Nanobody design against a DUF302 domain-containing protein

Target sequence: MNYGVSAKFPLSLGFAKVEEVVRTELLEAGFGVLTEIDVKETMKKKLNVDYKPYKILGACNPKFANEILQNDLEIGLLLPCNVIIYEKGEDIIVSMIQPLAMFSVIEDVEIKPTAEKVGTLLNGALENINNKLNA

Starting nanobody, numbered sequentially along the chain: EVQLVESGGGLVQPGGSLRLSCAASDYPLFRYEVGWYRQAPGKGREFVAAISVSGRTKYADSVKGRFTISRDNSKNTVYLQMNSLRAEDTAVYYCAARTFEDPEDYYWGQGTQVTVSS

The two are predicted to dock like this:
Amino acid sequence: MNYGVSAKFPLSLGFAKVEEVVRTELLEAGFGVLTEIDVKETMKKKLNVDYKPYKILGACNPKFANEILQNDLEIGLLLPCNVIIYEKGEDIIVSMIQPLAMFSVIEDVEIKPTAEKVGTLLNGALENINNKLNA
Amino acid sequence: EVQLVESGGGLVQPGGSLRLSCAASDYPLFRYEVGWYRQAPGKGREFVAAISVSGRTKYADSVKGRFTISRDNSKNTVYLQMNSLRAEDTAVYYCAARTFEDPEDYYWGQGTQVTVSS
């Protein structure tokens, strides 16, 4: 089952450059990056397993996070919105979570309009990243 | 492979309205740009309208102001509201979807007939 929307970029652009643009466009869409996990470094440190670059970013739009939490504090288990950047073959992949996919499993109908708005904004950020890097 | 099912076609008088639906039951449409294309008898297939994954829309000049494309990701459906229909809008209407990461690969529905006549 698909959890998000993805875009591909040539590996030659460089992981750091792609991440820089991802962070910038998330901010422009109203999402600050509150958490991050460097999966490659973590897996090497904890398990001595080699990964290609893989980063998980926890993005948060405070207005929508507040709306969701005022409806149900337990939804904090599903926050913040994850955005991932990873290398695969000759590509760098950027994927952004679609909250409707997660919330449809839980069936909380009162938050679906807010989840749709968040997903739409994340998709807009992804379109902007794509236009900037694949133009 | 996503399977698309169009519905809502039919016979309508000039000046009338129809709403077409494009649904996928087994695959989430939120990752797809979805477009509508049409093919009149003896003519090639032409672009009508498209809606991106974020809801940005594009229309052929011949339908601007009369047709509205929209999406409802919670219902996994894309709509084409067709108002002020004209005889030249008579065609089989196809929806087509492509993922954002593979924009050259389209998946097509089977089509729904729209006939505008007095």

All structures and binding outcomes described here were estimated by computation, and none was measured.

Step 1. S54Q changed a CDR2 serine of the binder that lay against target N123 and hydrogen-bonded to target E127, including through its backbone. Predicted binding was reduced relative to the starting design. The variant could not be placed reliably on the target. Glutamine can also donate hydrogen bonds, but it probably needed more room than was available beside the helix bearing N123 and E127.

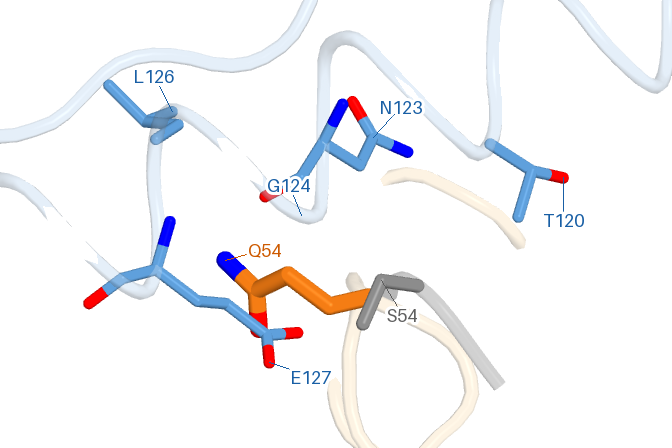
S54Q overlaid on the earlier pose near target N123 and E127, with the old side chain gray, the new one orange and target residues blue. Each close-up shows one of several predicted models, with close polar atoms joined by dashes; some don't hold up in repeat predictions, and the text doesn't count them.

Step 2. R31Y, in CDR1 of the starting design, replaced an arginine that rested on target N2 and hydrogen-bonded to it. The change was computed to be unfavorable, and the binding orientation became uncertain. A rigid aromatic ring may have been unable to follow the target's N-terminal loop as the long, flexible arginine had.

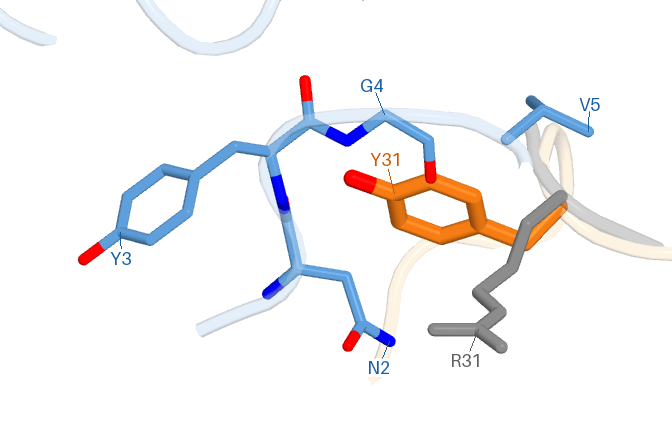
R31Y overlaid on the earlier pose, beside target N2, Y3, G4 and V5.

Step 3. F30D put a carboxylate in place of the CDR1 phenylalanine, whose ring covered target G4 and V5 on a strand, along with Q98 and A101. The variant was predicted to bind worse than the starting design. No dependable complex emerged, plausibly because the short, charged aspartate could not replace the ring's broad nonpolar contact.

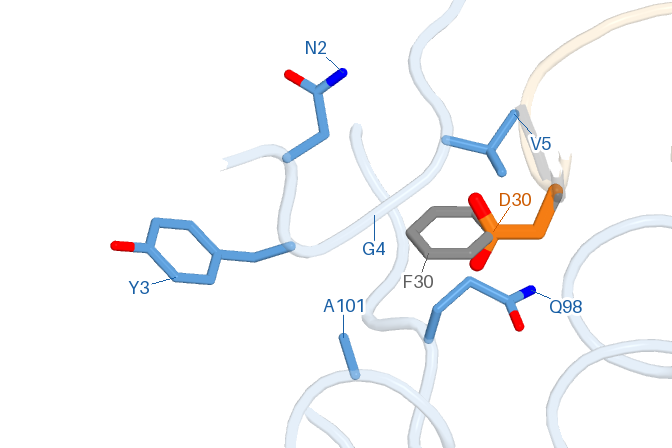
F30D overlaid on the earlier pose, near target G4, V5, Q98 and A101.

Step 4. S54D returned to the binder serine that touched target N123 and hydrogen-bonded to E127. The calculation disfavored it and did not settle on a binding mode. Aspartate is bulkier than serine, and it would also have exchanged a hydrogen-bond donor for a negative charge next to the target's glutamate.

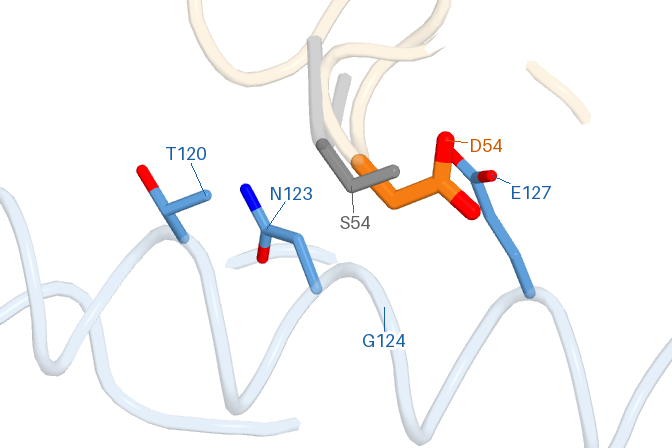
S54D overlaid on the earlier pose, near target T120, N123, G124 and E127.

Step 5. S54T added only a methyl group to the same serine, keeping a hydroxyl at the position facing target N123 and E127. It underperformed the starting design in silico, and its placement was unreliable. Since the hydroxyl was still available, the result suggested that the site was sensitive to size or to branching close to the backbone.

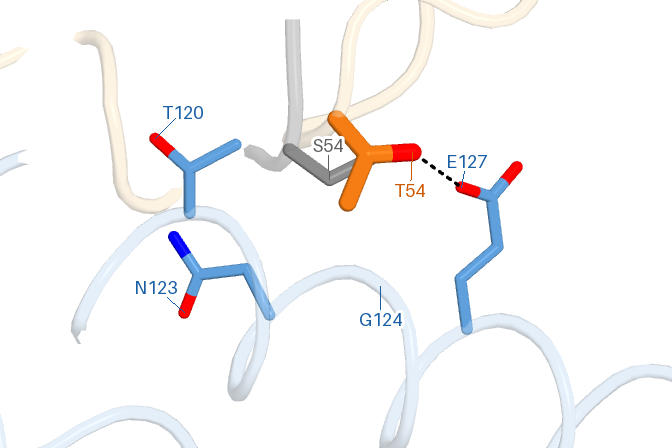
S54T with target T120, N123, G124 and E127.

Step 6. F30S substituted a small, neutral side chain for the binder ring lying over target G4, V5, Q98 and A101. Predicted binding was reduced, with no trustworthy model of the complex. Serine and aspartate differ in charge, so the simplest reading of both results was that this patch needed a large hydrophobic group.

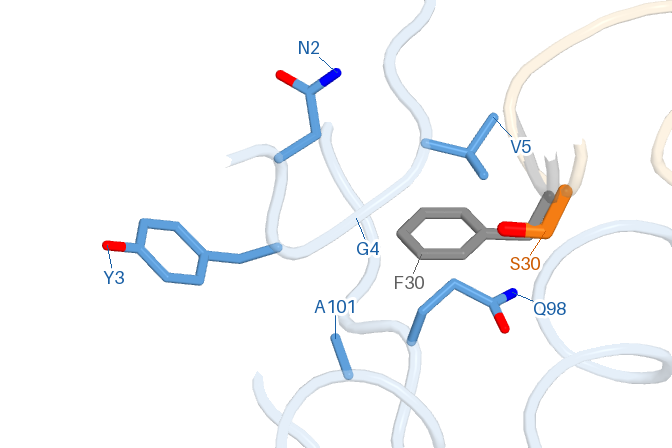
F30S overlaid on the earlier pose, near target G4, V5, Q98 and A101.

Step 7. S54R introduced a long, positive side chain where the binder's serine met target N123 and the acidic E127. This change was computed to be unfavorable, and the variant had no well-defined position on the target. Arginine could in principle pair with glutamate, but a complementary charge apparently did not make up for its bulk so near the helix.

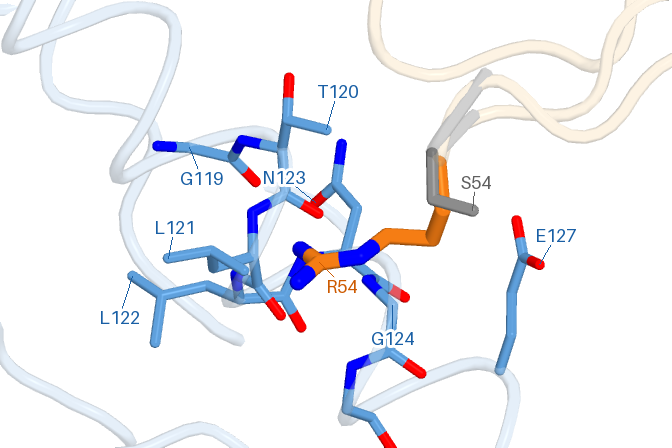
S54R overlaid on the earlier pose, beside the target stretch from G119 to E127.

Step 8. R56L replaced a CDR2 arginine that lay along target E127, formed a salt bridge with it and hydrogen-bonded to target N128. The variant was predicted to bind worse, so the starting design remained the best design so far. The docking became doubtful. Leucine can supply neither polar interaction, and nonpolar contact alone was probably inadequate on this part of the helix.

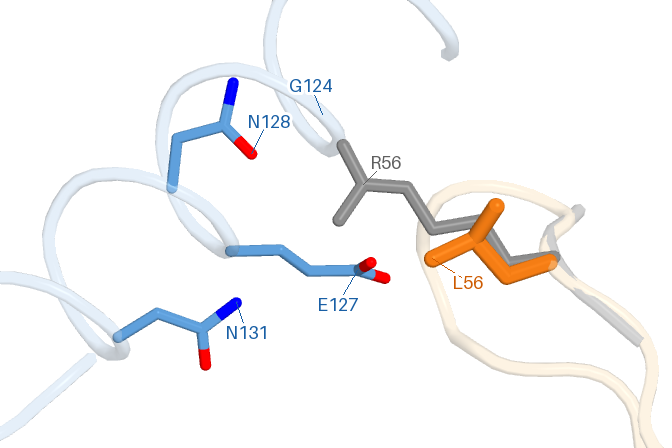
R56L overlaid on the earlier pose, near target E127, N128 and N131.

Step 9. V53I enlarged a CDR2 valine that sat against target N123 and E127 and hydrogen-bonded to both through its backbone. Predicted binding was improved, and this variant became the best design so far. I53 kept the same contacts, while CDR1 adjusted: binder P28 met target N2, the F30 backbone hydrogen-bonded to target N123, and R31 stopped resting on N2 and gained a hydrogen bond to the backbone of target M1. The extra carbon may have filled space and seated both loops more closely.

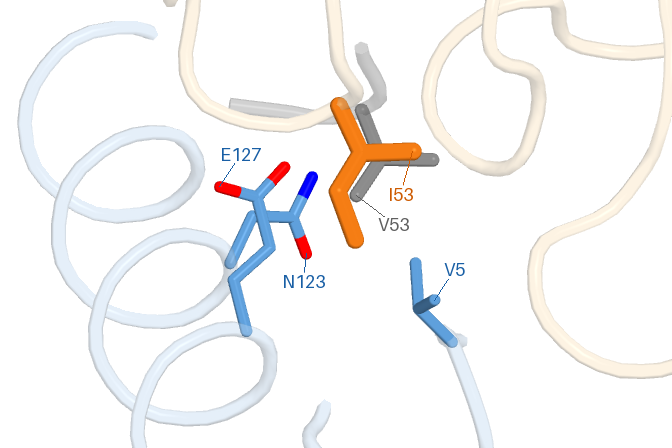
V53I with target V5, N123 and E127.

Step 10. S54I, made on the V53I design, placed a branched hydrocarbon where the serine touched target N123 and hydrogen-bonded to E127. Predicted binding was greatly reduced, and no credible arrangement of the complex was found. Isoleucine had suited the neighboring position, but here it removed the hydroxyl and added bulk where space already appeared scarce.

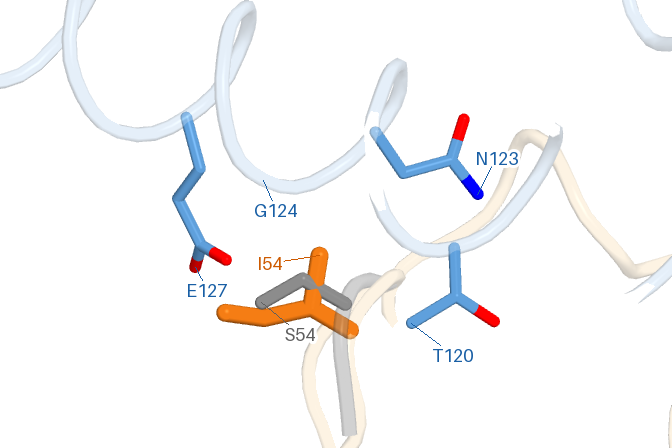
S54I with target T120, N123, G124 and E127.

Step 11. S52D altered another CDR2 serine of the V53I design, also hydrogen-bonded to target E127. The calculation strongly disfavored the change and left the binder's orientation unresolved. The larger side chain probably disrupted a close hydrogen bond, and repulsion between the carboxylates could have added to the cost.

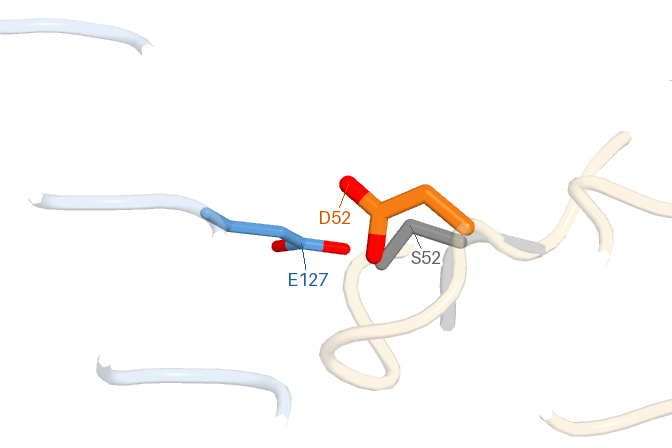
S52D overlaid on the earlier pose, beside target E127.

Step 12. S54T was tried again, now with I53 next to the binder serine that contacted target N123 and E127. It was predicted to bind far worse than the best design so far, again without a reliable placement. Every replacement tried at 54 was larger than serine, which made crowding the likeliest shared explanation across charged, polar and nonpolar side chains.

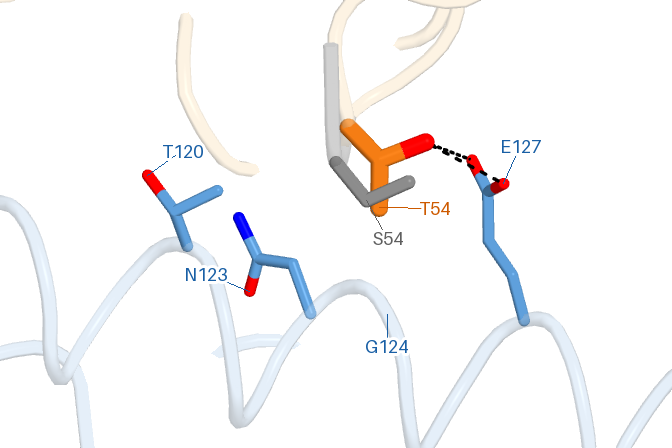
S54T in the V53I design, with target T120, N123, G124 and E127.

Step 13. S52N offered a neutral amide in place of the binder hydroxyl that hydrogen-bonded to target E127. It underperformed the V53I design by a wide margin in silico, and the modelled complex was not dependable. Asparagine is uncharged and can donate hydrogen bonds, so repulsion could not account for both results at 52. Serine's short reach and geometry probably mattered as well.

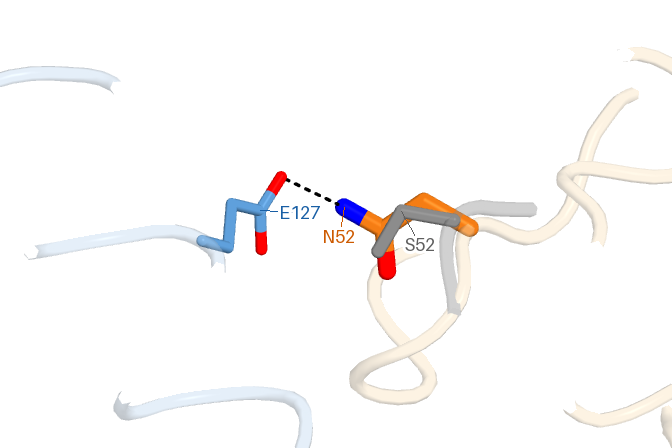
S52N beside target E127.

Step 14. D105K reversed the charge of a CDR3 residue that had no persistent contact with the target. The calculation favored it, and V53I/D105K became the best design so far. K105 made no lasting contact either, so the interface did not explain the gain. An indirect effect was possible, such as less repulsion within a loop that also carried binder E101, D102 and E104.

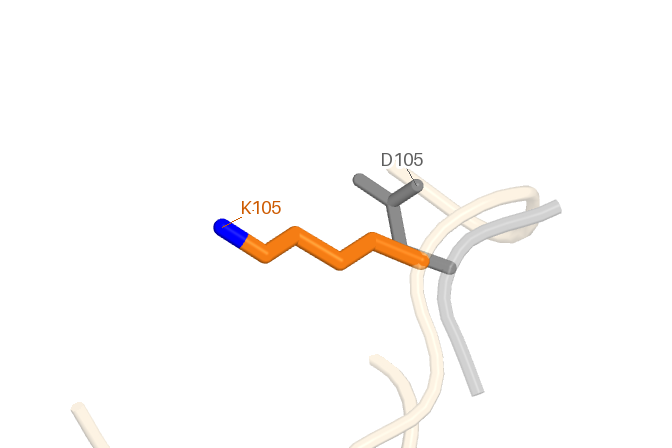
D105K, with no target residue close enough to be drawn.

Step 15. F100L exchanged the CDR3 phenylalanine for a smaller hydrophobic residue; the ring had contacted target A7 on the strand and L126, E127 and N130 on the helix. The variant was predicted to bind better, making V53I/F100L/D105K the best design so far. L100 retained A7, L126 and N130 but no longer touched E127, and binder E101 came against target A7. Elsewhere, binder I53 lost its packing with E127, S54 its backbone hydrogen bond to E127, and N73 its contact with target E116. Leucine may have fitted more easily between strand and helix, although the contacts alone did not establish why it was preferred.

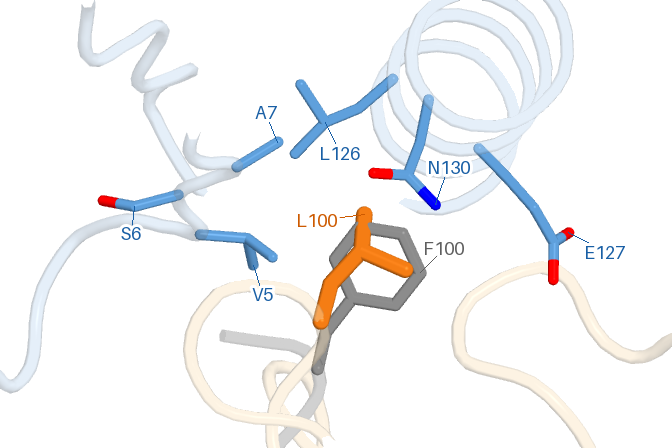
F100L with target A7, L126, E127 and N130.

Step 16. Y27F removed the hydroxyl from a CDR1 tyrosine that only grazed target N2. The change was computed to be unfavorable and was not kept. F27 brushed N2 just as lightly, while binder E101 gained a backbone-to-backbone hydrogen bond with target S6 and lost its contact with A7. These shifts gave no clear explanation, though the hydroxyl might have helped shape CDR1.

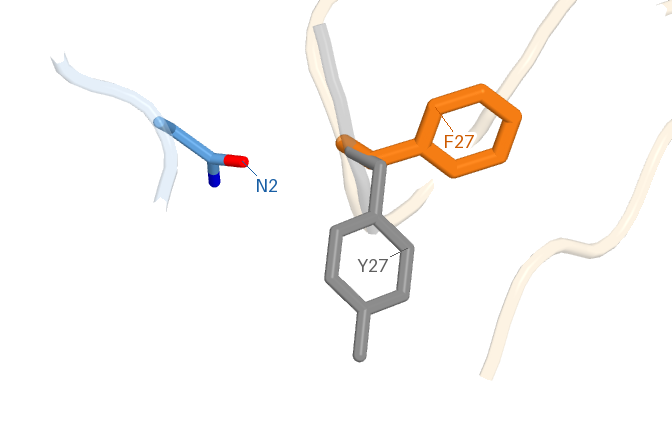
Y27F beside target N2.

Step 17. E104D shortened an acidic CDR3 side chain that did not consistently reach the target. Predicted binding was essentially unchanged, and E104 was retained. D104 likewise formed no stable contact, and the neutral result was consistent with preserving the charge at a position outside the interface.

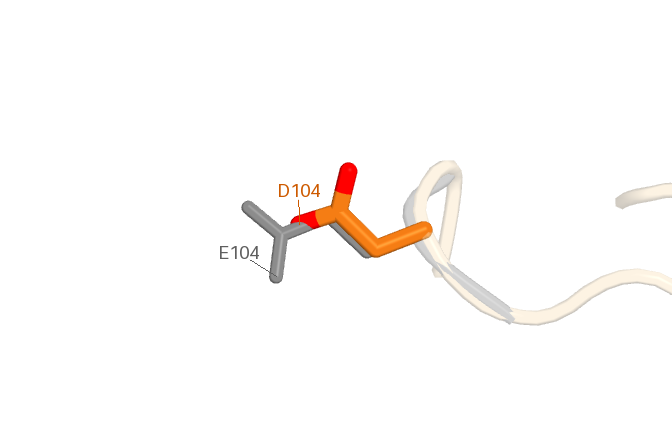
E104D, with no target residue near enough to be shown.

The best design overall was V53I/F100L/D105K. It was predicted to bind far better than the starting nanobody, although confidence in its modelled interface was only moderate.

Final sequence: EVQLVESGGGLVQPGGSLRLSCAASDYPLFRYEVGWYRQAPGKGREFVAAISISGRTKYADSVKGRFTISRDNSKNTVYLQMNSLRAEDTAVYYCAARTLEDPEKYYWGQGTQVTVSS

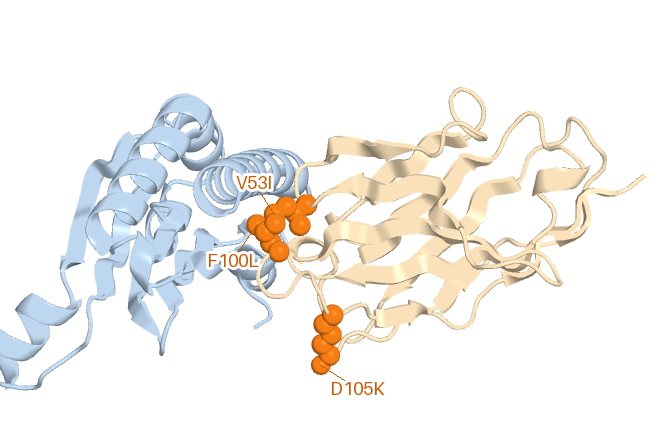
The whole final complex, with the target pale blue, the binder pale orange and the side chains that differ from the start as orange spheres.

The predictions favored a binder that surrounded target E127 with hydrogen-bond donors from CDR2. Binder S52 and S54 supplied compact hydroxyls, and R56 provided a salt bridge to E127 and a hydrogen bond to target N128. Larger side chains at 52 or 54 were consistently disfavored, even threonine at 54, as was leucine at 56. Between the serines, position 53 did better in the calculation with isoleucine than valine, lying against target N123.

On either side of CDR2, the predictions favored hydrophobic residues matched to their sites. Binder F30 covered target V5, Q98 and A101, and small polar or acidic replacements were disfavored. At 100, leucine was preferred to phenylalanine against target A7, L126 and N130. In the final model, binder R31 reached target M1 and V5, P28 touched N2, and E101 engaged S6 and A7, though the last two binder positions were never varied.

Around these contacts, the calculation preferred arginine to tyrosine at 31, tyrosine to phenylalanine at 27, and lysine to aspartate at 105. Above all, it favored keeping the ring at 30 and avoiding extra bulk, negative charge or loss of donors at the binder positions that hydrogen-bonded to target E127 through their side chains.